# Minibinder designs against the Campylobacter hyointestinalis Mrr protein

The target is the Mrr restriction system protein of Campylobacter hyointestinalis.

Target sequence: MKWLYDKTPTNQNLVDDIQTPDENLEANIEEIHLEVKDEIISRILEREPRFFENLALELMKKIGYDVGGSSLTQNGADGGIDGIINEDLFGFSKIYIQAKRYDKGKIGRDALQAFAGALSNKPTTKGLFITTSTFTKEAIEFAKEHQNYSIVLIDKYRLTDLMLKYEVGVEVKEIKKIYKIDADFFEQEI

Starting binder sequence: MSLESLSFRRLYRIYRRAQKLAEAEGLEFDSGELSLLSDGEFDFEDSPNAEFILEAVREDEAR

Predicted structure:
């Protein structure tokens, strides 16, 4: 009741409240894709962490950041860096990746500080931190305020958006054509 | 309403709707704001996108 009286409740409100068929179609597609995105996270969590590390590299390749190739690092030796992407053909510019497959809990500021520390010994300032979970407010603030490094954060919501957009872990089920009237055809002189 | 207690599906639906409302106004939504929503730490007083999130919540509650 609290907000309904702010709207003019007339016959016109029924028309204003009704979504068009096109708007309903878009909403239904989003609902289907929400279920796919939930399934993506569940399937990633069923796999070993190395699977997610490889997925992160494949995603970056599909987006177009893997011009000069990529590789996984050996665990532990690089202080939590899981992958390296060559941004250019010759590898003059690199992106360093940490991929955290997390079921519960959030990525805190300490994890980002550790990642930034691992970058301090590298020739570039570009880092990507990707997770199946979320970041705390403090972690997000740390990444925004860090002056010496460009650290991009990709949480589960951005991850699944990108996976659908670039068709990583998904495939086209069907393609439908939506037609409209060819007005010129019906107005033509015969 | 505690947004951090919602399922991934419901929270993401709210976010996607808010994102579309914001994009219609020429604003961009990033995933950082969705993480703050899920944590209950989103600044509704200071974010230019707060109105779109609140509208999307109202729409979701009306379903």
């Amino acid at each position: 009741m609290k907000w309904l009286y702010d709207k003019t409740p007339t016959n016109q409100n029924l028309v204003d409240d009704i979504q068009t068929p096109d708007e309903n179609l878009e909403a239904n597609i989003e609902e289907i894709h929400l279920e796919v995105k939930d399934e993506i996270i569940s399937r990633i969590l069923e796999r070993e962490p190395r699977f997610f590390e490889n997925l992160a590299l494949e995603l970056m390749k599909k987006i177009g950041y893997d011009v000069g190739g990529s590789s996984l690092t050996q665990n532990g030796a690089d202080g939590g860096i899981d992958g390296i992407i060559n941004e250019d053909l010759f590898g003059f510019s690199k992106i360093y990746i940490q991929a955290k497959r997390y079921d519960k809990g959030k990525i805190g500021r300490d994890a980002l500080q550790a990642f930034a520390g691992a970058l301090s010994n590298k020739p570039t300032t570009k880092g990507l931190f990707i997770t199946t979970s979320t970041f705390t407010k403090e972690a997000i603030e740390f990444a925004k305020e860090h002056q010496n490094y460009s650290i991009v954060l990709i949480d589960k919501y951005r991850l699944t958006d990108l996976m659908l957009k670039y068709e990583v872990g998904v495939e086209v089920k069907e393609i439908k054509k939506i037609y409209k009237i060819d007005a010129d055809f019906f107005e033509q002189e015969i | 309403m505690s947004l951090e207690s919602l399922s991934f599906r419901r929270l993401y639906r709210i976010y996607r709707r808010a994102q579309k409302l914001a994009e219609a106004e020429g604003l961009e939504f990033d995933s950082g704001e969705l993480s703050l929503l899920s944590d209950g730490e989103f600044d509704f007083e200071d974010s230019p996108n707060a109105e779109f999130i609140l509208e999307a919540v109202r729409e979701d509650e009306a379903r």

All structures and binding effects here are computed predictions, not measurements.

1. E33D shortens a glutamate in helix 2 of the starting binder that has no steady contact with the target. The variant's predicted grip is looser than before. It has no reliable placement, and the contacts do not explain why. The starting binder remains the running best.

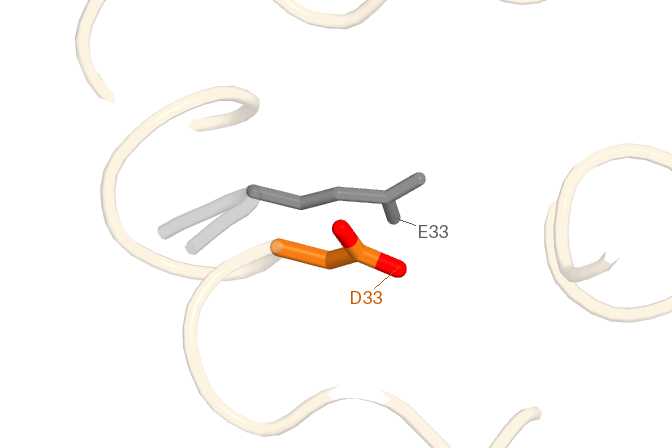
E33D, with the old side chain gray and the new one orange; target residues are blue in close-ups, but none is near enough to appear here. These views use one predicted model apiece and draw its polar contacts as dashes; the text counts only contacts that most of the models share.

2. E41Y puts an aromatic ring in place of a binder loop glutamate that rests against target K137. According to the structural model, the replacement decreases binding. No convincing complex emerges, perhaps because an acid suits the neighboring lysine better than a bulky neutral ring does.

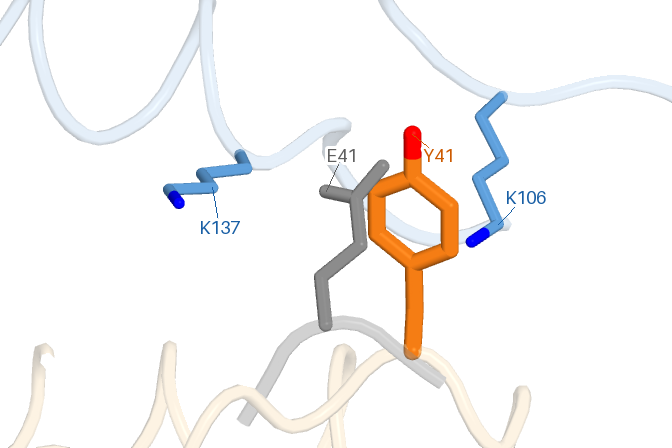
E41Y with target K106 and K137.

3. F8Y adds a hydroxyl to the binder's helix 1 ring that lies against target Y157. The computed call on binding is unfavorable. The design's position on the target is uncertain; the cost of burying a polar group is one possible reason.

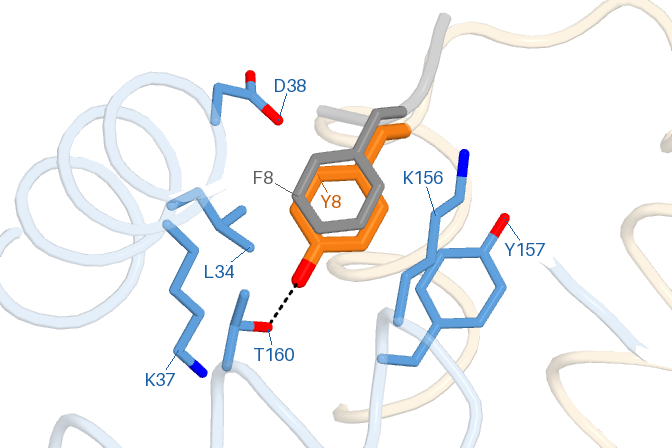
F8Y among target L34, K37, D38, K156, Y157 and T160.

4. L34M trades a branched leucine in binder helix 2, also touching target Y157, for unbranched methionine. Predicted binding is impaired. The model cannot place this design with confidence, and a more flexible chain may give the tyrosine a less settled surface.

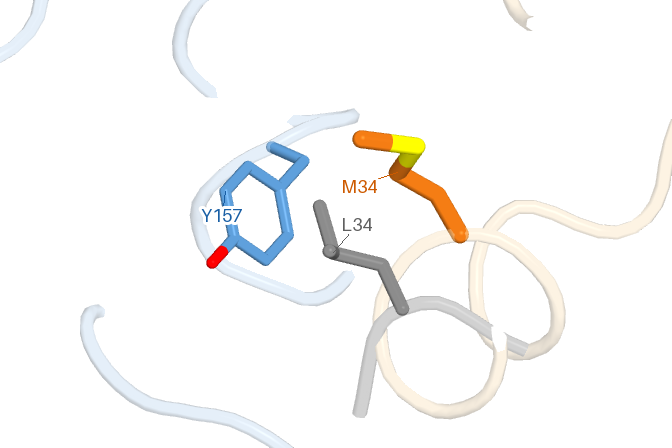
L34M beside target Y157.

5. E41L makes the binder loop residue next to target K137 aliphatic. The modelled grip is looser than that of the running best. As with tyrosine, no dependable pose results, suggesting that a hydrophobic side chain is a poor substitute for charge here.

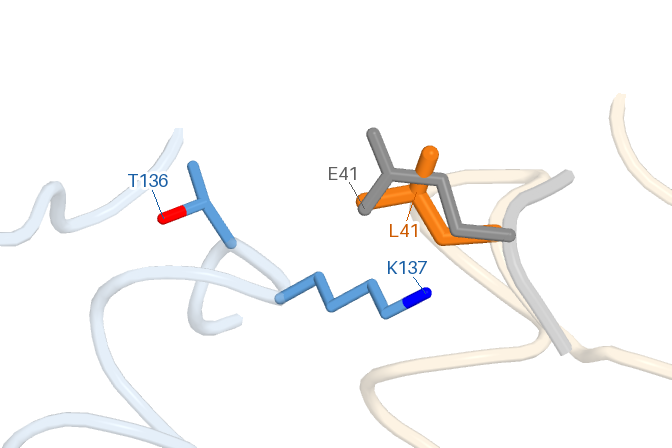
E41L laid onto the earlier design's pose, with target T136 and K137.

6. E4D shortens a loop glutamate near the binder's N-terminus that makes no lasting target contact. In the structural model, it decreases binding. The bound arrangement is uncertain, and no lost contact accounts for the result.

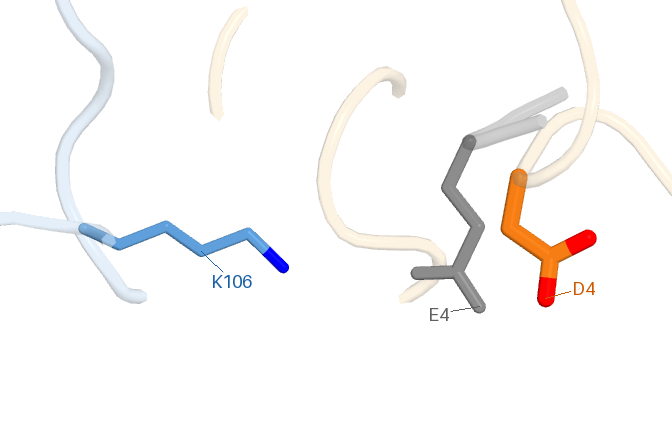
E4D laid onto the earlier design's pose, with target K106.

7. E41K reverses the charge of the binder residue lying against target K137. The predicted effect on binding is about neutral, so the starting binder stays the running best. The design adopts a different pose, in which K41 only grazes target Y157. It therefore does not show that lysine is tolerated beside target K137.

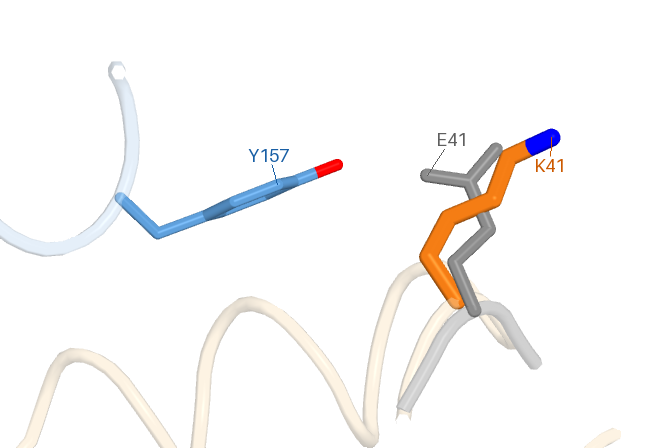
E41K with target Y157, the old binder laid onto the new pose.

8. R9M replaces a binder helix 1 arginine that leans on target L34 and forms a salt bridge with target E35. Binding is predicted to be impaired. No reliable pose is found. Methionine keeps a long nonpolar chain but cannot pair with glutamate, so the charge probably matters.

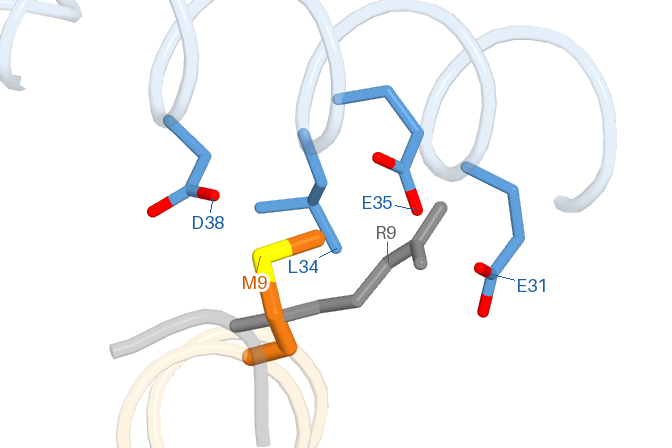
R9M with target E31, L34, E35 and D38.

9. F8I exchanges the binder ring touching target Y157 for a smaller, beta-branched side chain. The expected grip is looser than before, and the placement is unresolved. Together with F8Y, this suggests that the site prefers a flat, wholly nonpolar ring.

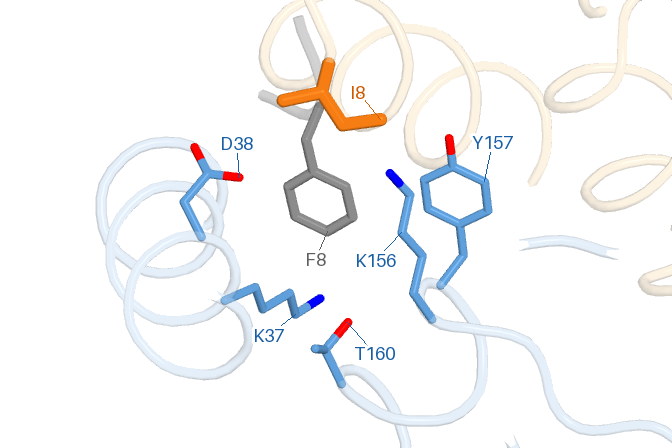
F8I laid onto the earlier design's pose, with target K37, D38, K156, Y157 and T160.

10. L34F puts an aromatic ring where the binder's leucine meets target Y157. According to the structural model, it greatly increases binding, and this design becomes the running best. F34 still lies against Y157. Elsewhere, binder F8 gains contact with target I41 and T160, and binder R9 with target D38, while binder S31 leaves target R158. A broad, rigid ring may fit the tyrosine better than leucine or methionine does, helping helix 1 to seat more fully.

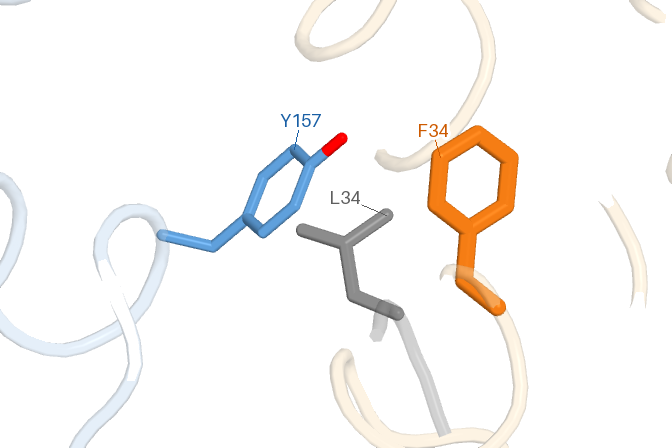
L34F beside target Y157.

11. F42E, made on the L34F design, turns a binder loop phenylalanine touching target K137 into an acid. The computed call is roughly neutral, and the replacement is not kept. E42 retains the contact and adds a salt bridge to K137. The pose shifts, and binder E41 gains a salt bridge to target K106, contact with target T136 and a hydrogen bond to the K137 backbone. These polar gains may only repay the cost of shedding water and losing the ring.

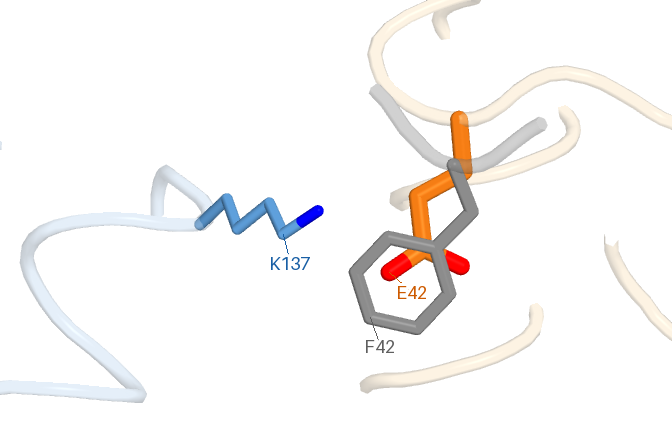
F42E beside target K137.

12. A62E adds a charge in binder helix 3, where alanine has no steady target contact. Predicted binding is essentially preserved, and the running best is unchanged. The pose shifts, but E62 finds no lasting partner either, which is consistent with a position outside the interface.

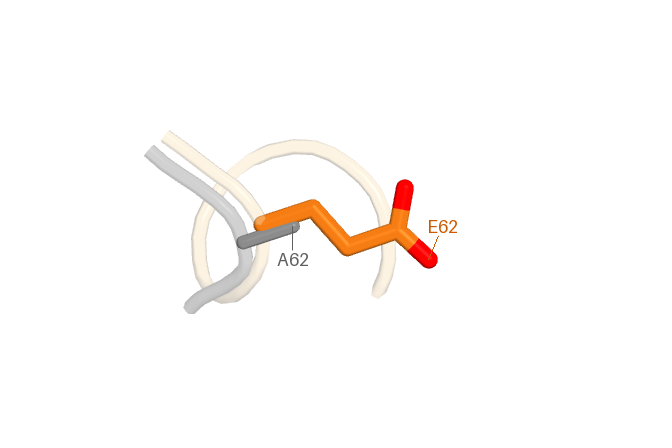
A62E, with no target residue near enough to draw.

13. Y12A removes a binder helix 1 ring that contacts target L34, K37, Y157 and D161, along with its hydrogen bonds to K37 and D161. The variant's predicted grip is far looser than before. The model settles on no trustworthy pose, probably because a methyl group leaves a gap in the middle of the interface.

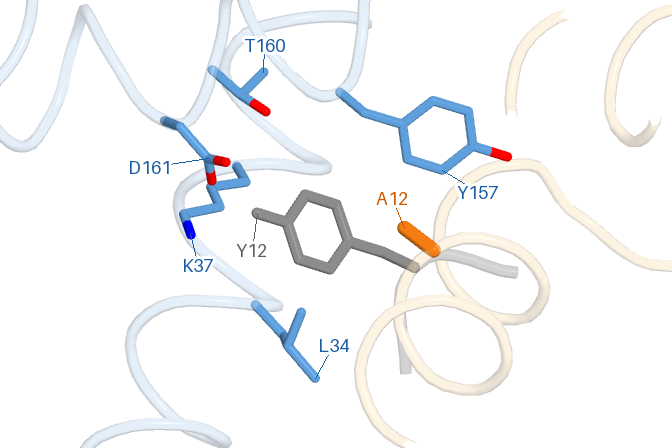
Y12A laid onto the earlier design's pose, with target L34, K37, Y157, T160 and D161.

14. K20G removes a binder helix 1 side chain that forms a salt bridge with target E30. The model indicates decreased binding. G20 has no steady contact and the pose shifts: binder R16 pairs with E30, but binder F8 loses target K37, D38 and I41. Both the missing charge and glycine's tendency to loosen helices could contribute.

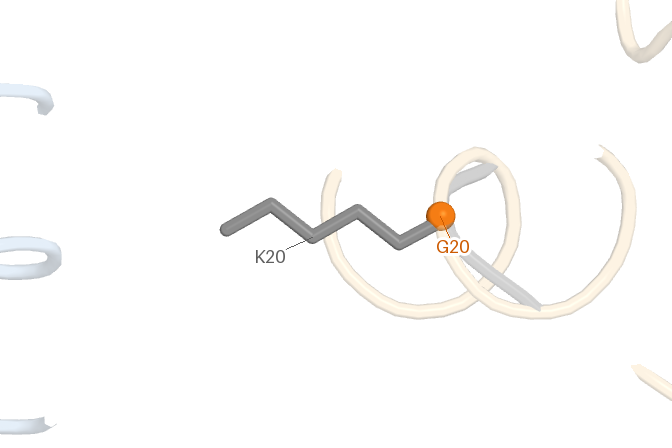
K20G, the old binder laid onto the new pose, with no target residue near enough to draw.

15. Y12L puts leucine in place of the binder tyrosine that touches target L34 and Y157 and hydrogen-bonds to target K37 and D161. The predicted effect on binding is strongly favorable, making L34F+Y12L the running best. L12 nestles against target K37, D38 and Y157. Binder Y15 now hydrogen-bonds to D161, binder R9 hydrogen-bonds to the backbone of target E31, and binder R16 rests against target E30. Binder F8 loses target K37 and T160, and binder S31 loses target Y157. Given the alanine result, position 12 seems to need nonpolar bulk more than a hydroxyl, and leucine may supply it while letting its neighbors settle.

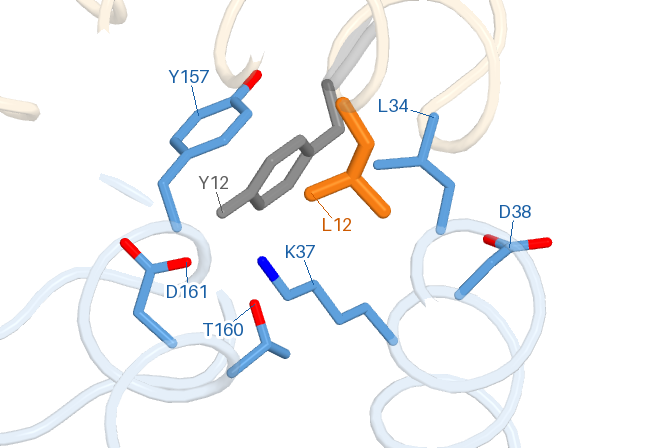
Y12L among target L34, K37, D38, Y157, T160 and D161.

16. G32N adds an amide side chain in binder helix 2, where glycine only brushes target I140 and D155. Modelled binding is about the same as for L34F+Y12L, which stays the running best. N32 sits against I140 and hydrogen-bonds to the backbone of target L153, while binder R16 loses its packing against target E30. The gains and the loss may cancel.

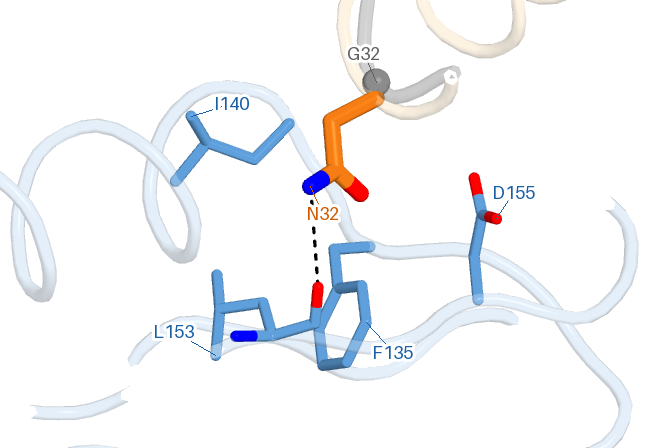
G32N with target F135, I140, L153 and D155.

17. R10E reverses a charge in binder helix 1 at a position without steady target contact. The predicted grip is not appreciably tighter or looser, and the replacement is not kept. E10 also lacks a partner, probably explaining the tolerance, although binder R9 loses its hydrogen bond to the backbone of target E31.

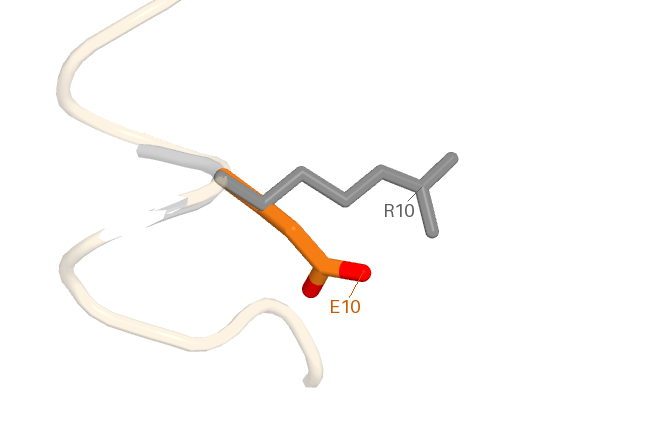
R10E, with no target residue near enough to draw.

The best design overall is Y12L+L34F, which has a confidently modelled interface and is predicted to bind far better than the starting binder.

Final sequence: MSLESLSFRRLLRIYRRAQKLAEAEGLEFDSGEFSLLSDGEFDFEDSPNAEFILEAVREDEAR

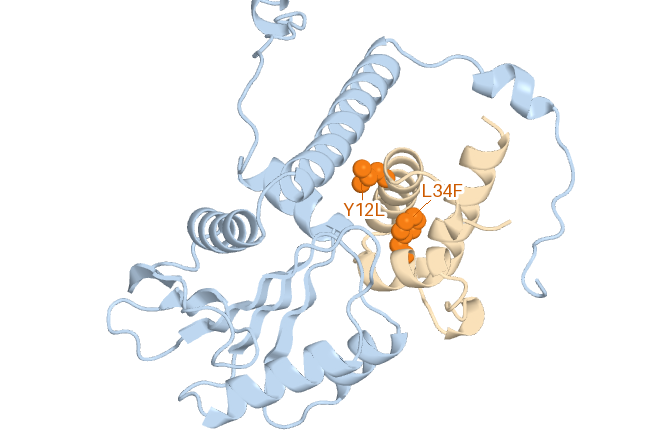
The final complex, with the target pale blue, the binder pale orange and the Y12L+L34F side chains as orange spheres.

The predictions favor a binder that surrounds target Y157 with well-fitted nonpolar side chains: phenylalanine at binder position 8, leucine at 12 and phenylalanine at 34, joined by L11 and Y15. Around this core, they favor positive charge on helix 1 facing the target's acidic helix. Binder R9 pairs with target E31 and E35, R13 with target E31, and R16 with target E30. Of these arginines, only R9 is tested by replacement. Other supporting contacts are likewise untested: binder Y15 and Q19 hydrogen-bond to target D161 and binder S31 to target D155, binder L36 covers target K137 and I140, and binder D39 pairs with target K106.

The predictions argue against tyrosine or isoleucine at binder position 8, methionine at 9 or 34, alanine at 12, glycine at 20, and tyrosine or leucine at 41. Even shortening binder E4 or E33 is unfavorable, for unclear reasons. Extra polar contacts from positions 32 and 42 bring no clear benefit, whereas the large predicted gains come from adjusting the size and shape of hydrophobic side chains beside target Y157.